# Reviewing a minibinder against Paenibacillus FliT

The binder covers a long, mostly helical surface on the flagellar protein FliT from Paenibacillus. Nonpolar side chains run along this surface, interspersed with charged ones, with a cluster of arginine and lysine at one end.

Target sequence: MNNWIKELEQLTDSLISRFDQVSPEELADFVEKRQQILDHILDLARQHPLSYDQENKLLALIQHDAQIRERMEQFKQEASDWLRQREQAKLQRTAYDTPYSANSILMDRRK

Starting binder, 64 residues: MPEFLRRQMAGMDLSEDEEDEEVEAVIEAIEEWWEILGNRRLRRYLRERAIARGAPPELIESLA

The binder's second and third helices make most of the contacts, flanked by its first and fourth. All structures and outcomes here are computed, with effects on binding read from models of the complex and never measured. Each mutant is built on, and compared with, the best design so far, called the incumbent. Replacements always refer to the binder.

## E31D

The predicted effect of E31D is neutral. The shorter aspartate gives up packing against target K76 but keeps the salt bridge to it, so the extra length of glutamate appears dispensable. The starting design remains the incumbent.

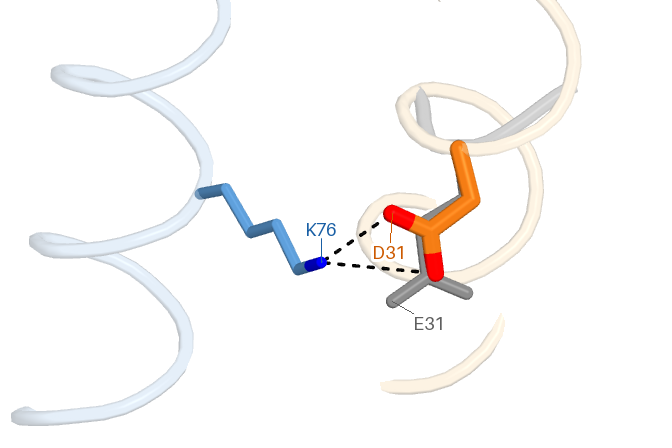
E31D beside target K76, with the old side chain in gray, the new one in orange and target residues in blue. Here and below, any dashes link polar atoms that lie close in one sampled model; the text follows the consensus of the predictions, so the two can differ.

## F4I/E16D

Together, F4I and E16D have a negative predicted effect. In the first helix, isoleucine keeps target P24 and F75 and adds S23, but loses E78 and A79, which the larger ring reaches. Aspartate at 16 holds target R86 while losing K90 and R93. Either reduction in reach could be responsible, and neither replacement is kept.

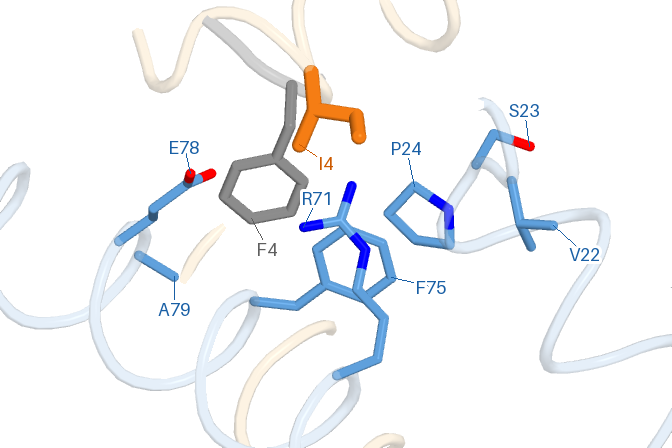
F4I among target S23, P24, F75, E78 and A79.

## E16Q

E16Q leaves the prediction essentially unchanged and is set aside. Glutamine retains the packing and backbone hydrogen bond with target R86, but loses contact with K90 and the salt bridges to R86 and R93. Those bridges seem to add little, perhaps because water competes for the charges.

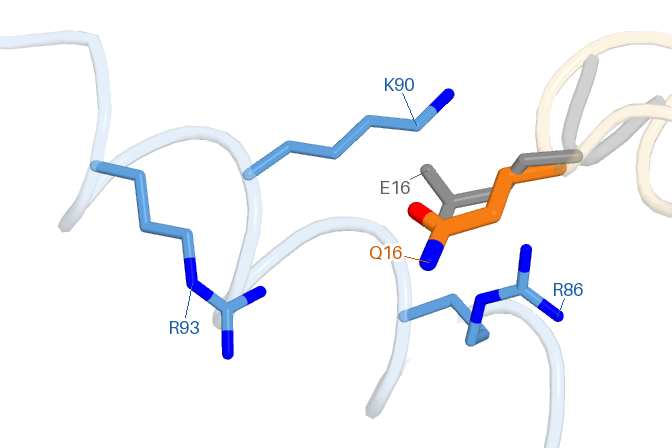
E16Q near target R86, K90 and R93.

## D20P/R53M

For D20P/R53M, the predicted effect is strongly negative. Proline loses the salt bridges to target R86 and K90 and the packing on L83, and binder E16 also loses contacts nearby. Methionine at 53 still lies against target Y52 but cannot pair with E55. Proline may distort the second helix, although this pair cannot separate that from the lost charges.

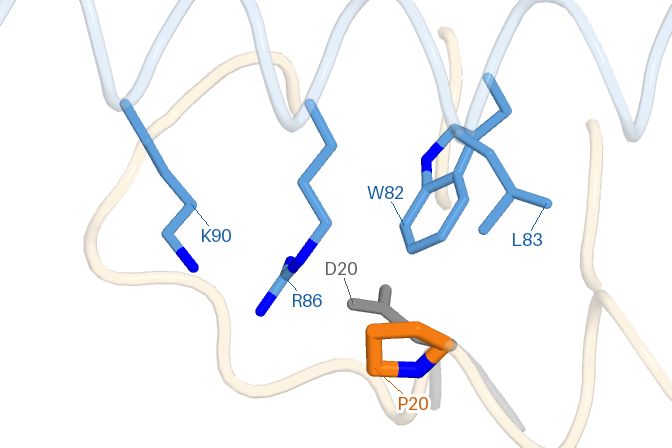
D20P near target W82, L83, R86 and K90.

## E19D/L59I

E19D/L59I comes out negative in the prediction. Aspartate at 19 no longer bridges to target R86 and only grazes W82. In the fourth helix, isoleucine loses the contact that binder L59 makes with target L59. Both changes are chemically conservative, yet each removes an interaction, and either could account for the decline.

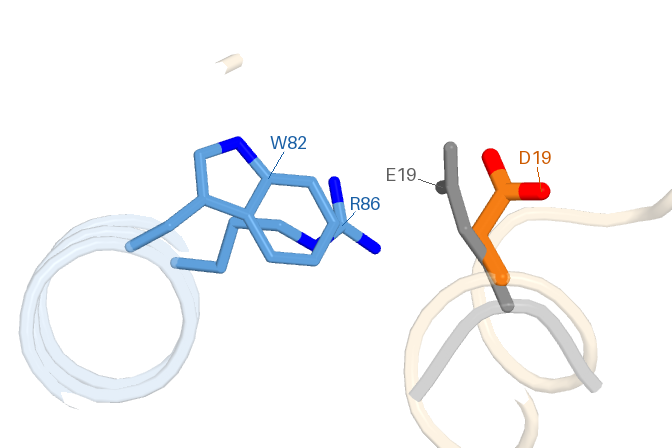
E19D near target W82 and R86.

## E24G

With E24G, the predicted effect is negligible, and the incumbent stands. Glutamate rests against target L83, which glycine hardly reaches. That contact looks peripheral, plausibly because binder D20 and V23 also cover the same leucine.

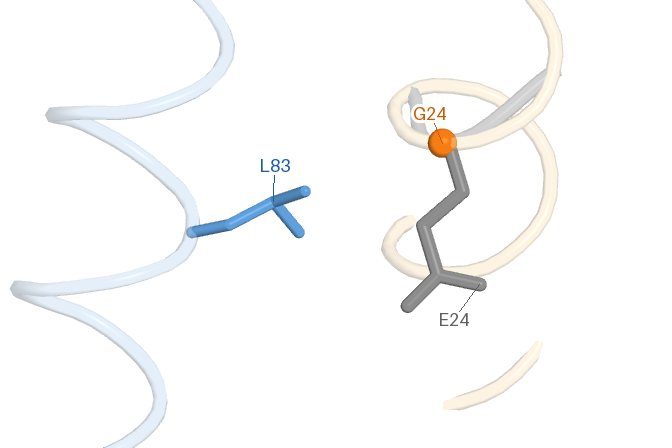
E24G beside target L83.

## R41E

The charge reversal R41E is predicted to be neutral and is not adopted. Arginine, in the third helix, bridges to target D39 and D43 but sits close to the like-charged R46. Glutamate pairs with R46 instead and still packs on target L42. This mixed patch apparently offers a partner for either charge.

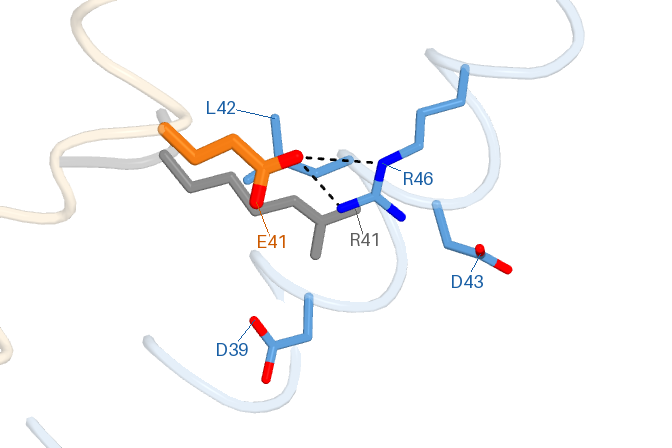
R41E among target D39, L42, D43 and R46.

## R43M/R53L

A negative predicted effect follows from R43M/R53L. Methionine at 43 trades a salt bridge with target D65 for packing on I62. Leucine at 53 keeps target Y52 but loses the bridge to E55. Nonpolar contact does not seem to compensate for leaving these acids unpaired, though the cost cannot be divided between the positions.

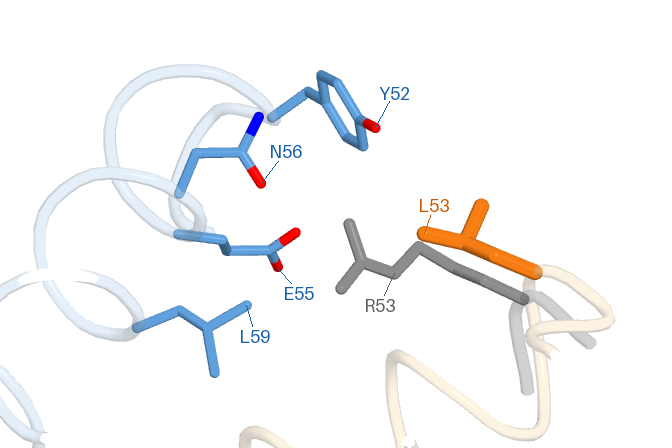
R53L near target Y52, E55, N56 and L59.

## Y45R/L59P

The predicted effect of Y45R/L59P is large and negative. Tyrosine at 45 packs on target L42, A45 and L50 and hydrogen bonds to the L50 backbone, whereas arginine keeps only L42. Proline at 59 loses target L59 and may disrupt the fourth helix. A charge in a nonpolar patch and a helix breaker are both plausible causes.

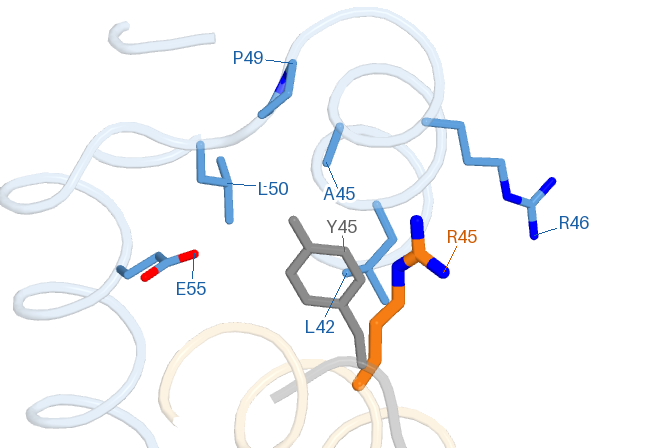
Y45R near target L42, A45, R46 and L50.

## W34I

W34I has a positive predicted effect and becomes the incumbent. Isoleucine, in the second helix, keeps the packing on target R69 and M72 and adds E73, although a backbone hydrogen bond to R69 disappears. A compact branched side chain may fit here more comfortably than the bulky indole.

Binder M1, P2 and L5 also gain contacts with target W82, E78 and A79, respectively. The same shift occurs in neutral and negative mutants, so it is a poor explanation for the gain.

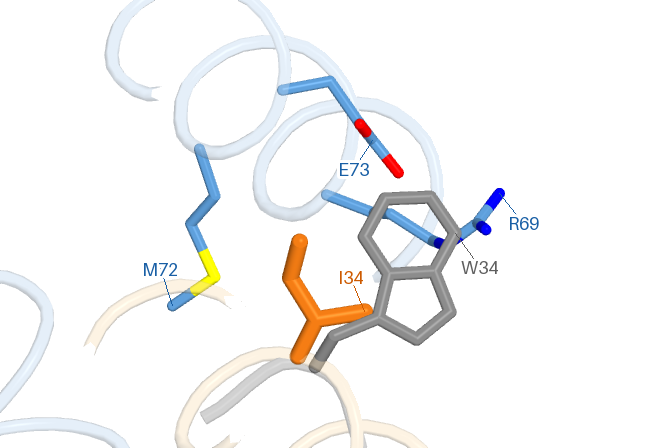
W34I against target R69, M72 and E73.

## D20R

On the new incumbent, D20R is neutral in the prediction and is not retained. Arginine keeps target L83 and exchanges the bridges to R86 and K90 for one to E87. Since an acid is evidently optional here, the earlier D20P/R53M result more likely reflects proline itself or the change at 53.

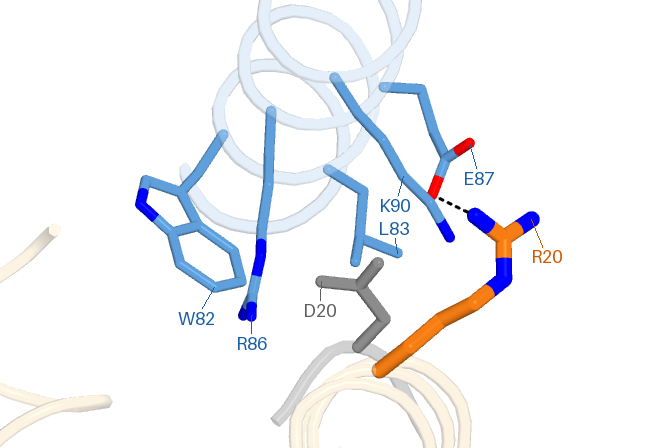
D20R among target L83, R86, E87 and K90.

## V23I/R41K

V23I/R41K makes no appreciable predicted difference, leaving the incumbent in place. Isoleucine at 23 keeps target A79 and L83 but loses W82. Lysine at 41, despite its positive charge, forms neither of arginine's bridges to target D39 and D43 and only brushes L42. Those bridges again look expendable.

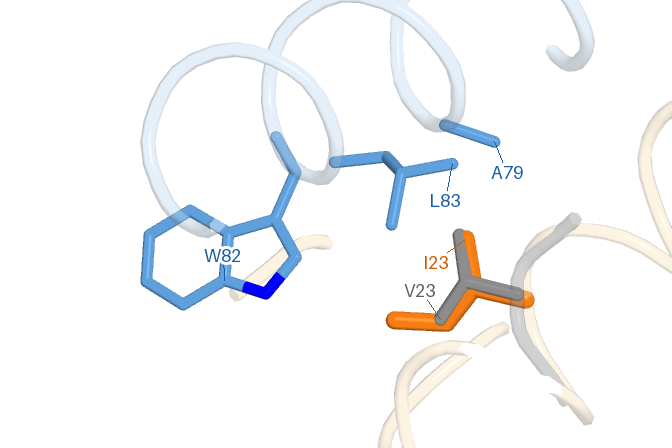
V23I near target A79, W82 and L83.

## E16D/I34V

The predicted effect of E16D/I34V is also neutral, and the pair is dropped. Aspartate at 16 again holds target R86 without K90 or R93, while valine at 34 keeps R69 and M72 but loses E73. That E73 contact is therefore unlikely to explain the W34I gain alone. Tolerance of E16D also points to F4I as the likelier liability in their earlier pairing, though the background differs.

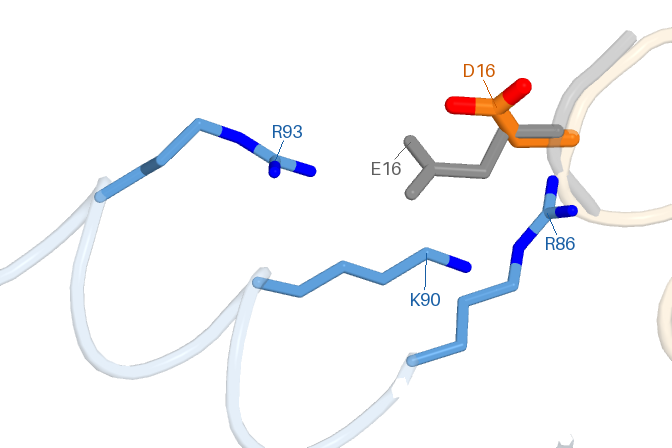
E16D near target R86, K90 and R93.

## V23M/R41M

For V23M/R41M, the predicted effect is negative. Methionine at 23 touches the same target residues as valine: A79, W82 and L83. Methionine at 41 loses the salt bridges and makes only marginal contact with target L42. Lysine gives up as much without penalty, so these contacts do not explain the result. A long, flexible chain at 23 may fit less well, but that change is not isolated.

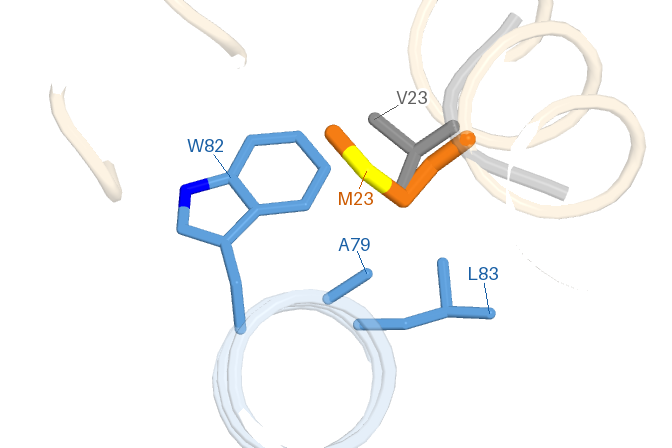
V23M against target A79, W82 and L83.

## L5F/L37F

L5F/L37F is strongly negative in the prediction. Phenylalanine at 5 loses target A79 and scarcely meets W82. At 37, the ring keeps target V31, D65, I68 and R69 and adds packing on F30, R34 and M72, but the backbone hydrogen bond to R34 goes, as does binder W33's contact with M72. The ring may crowd a site that suits leucine, although position 5 could share the blame.

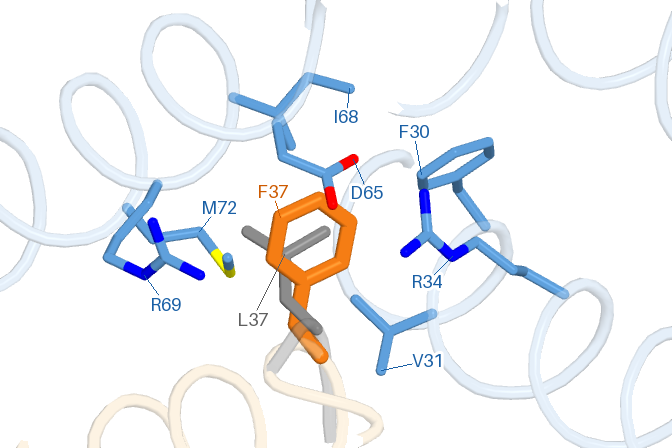
L37F among target F30, V31, R34, D65, I68, R69 and M72.

## G38H/L42Y

The predicted effect of G38H/L42Y is positive, and both replacements enter the incumbent. Position 38, in the loop before the third helix, makes no consistent target contact as glycine or histidine. Tyrosine at 42 keeps target L38, exchanges target L42 for L58 and I62, and hydrogen bonds to the L58 backbone. Binder L46 and L63 also gain target I62, while binder Y45 loses its hydrogen bond to L50.

A ring with a polar tip plausibly suits a nonpolar patch with an accessible backbone. However, histidine could act through the loop's shape, so the gain belongs to the pair.

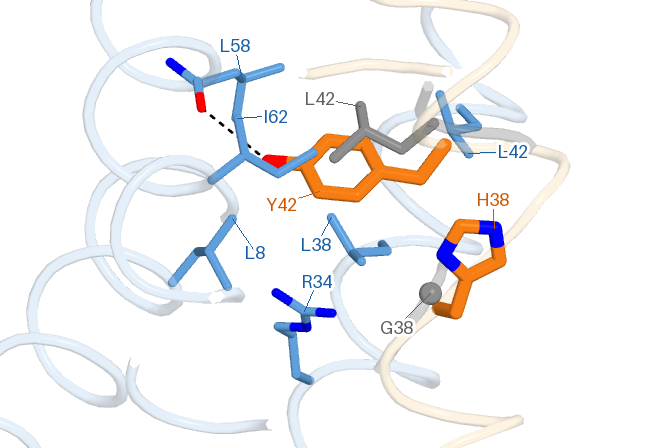
G38H/L42Y, with target R34, L38, L42, L58 and I62.

## E16R

Reversing the charge with E16R has a neutral predicted effect, so glutamate stays. Arginine loses the salt bridges and the contact with target K90, and brings a like charge near R86. Packing and the backbone hydrogen bond with R86 persist, as with glutamine and aspartate, suggesting that charge matters little here.

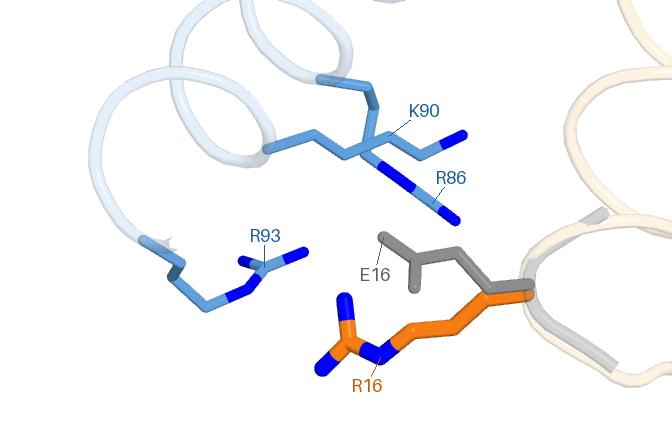
E16R near target R86, K90 and R93.

## R43H

R43H is predicted to have a negative effect. Histidine keeps the packing on target I62 but, being shorter and mostly uncharged, loses the salt bridge to D65. Binder R53 also loses its packing on target E55. Together with R43M/R53L, this single replacement suggests that the D65 bridge is worth preserving.

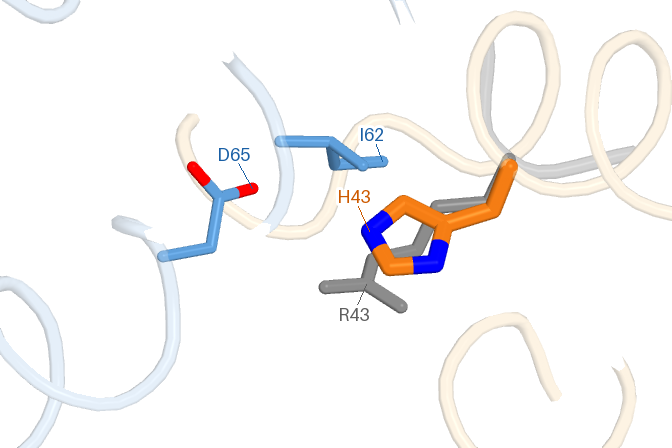
R43H beside target I62 and D65.

## R41Q

With R41Q the predicted effect is neutral, and the incumbent is unchanged. Glutamine packs on target L42, giving up the bridges to D39 and D43 along with the close approach to the like-charged R46. Binder Y42 gains target L42 and loses its hydrogen bond to L58, which hints that this bond is not essential.

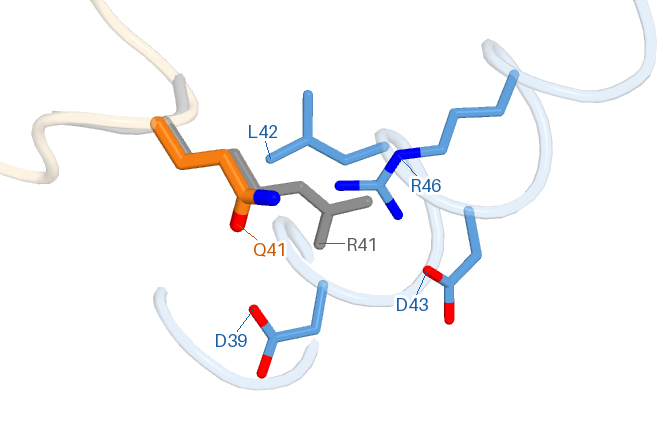
R41Q among target D39, L42, D43 and R46.

## The resulting design and what FliT favors

The best design overall carries W34I/G38H/L42Y. It is predicted to be much better than the start, and its interface is modelled with confidence.

Final binder: MPEFLRRQMAGMDLSEDEEDEEVEAVIEAIEEWIEILHNRRYRRYLRERAIARGAPPELIESLA

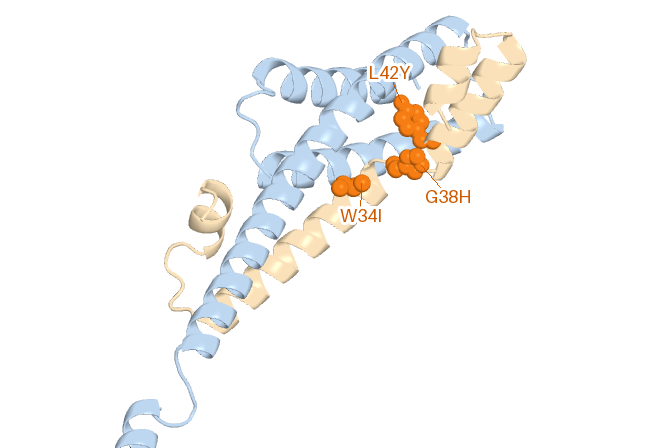
The whole final complex, with the target in pale blue, the binder in pale orange and side chains that differ from the start as orange spheres.

The predictions favor a continuous nonpolar face with side chains sized to each site. In the second helix, binder V23, I27, I30, W33, I34, I36 and L37 cover the target from L83 through M72 to V31. Position 34 favors a compact branched residue over tryptophan, with isoleucine preferred directly and valine tolerated in a pair. I27, I30, W33 and I36 are never varied, so their role rests on contacts alone.

In the third helix, the models favor tyrosine at 42, accompanied by histidine at 38, against target L38, L58 and I62. Binder Y45 and L46 extend that nonpolar cover. Arginine at 43, facing target D65, is the best-supported charge. By contrast, binder positions 16, 20 and 41 each accept either sign, 24 accepts glycine and 31 accepts a shorter acid.

The predictions argue against histidine at 43 and, on evidence from paired replacements only, against proline in the helices, phenylalanine at 5 or 37, methionine at 23 or 41, arginine at 45 and nonpolar residues at 43 or 53. The same indirect evidence favors keeping binder F4, E19 and L59. Across this surface, a good fit appears to count for more than simply adding contacts or salt bridges.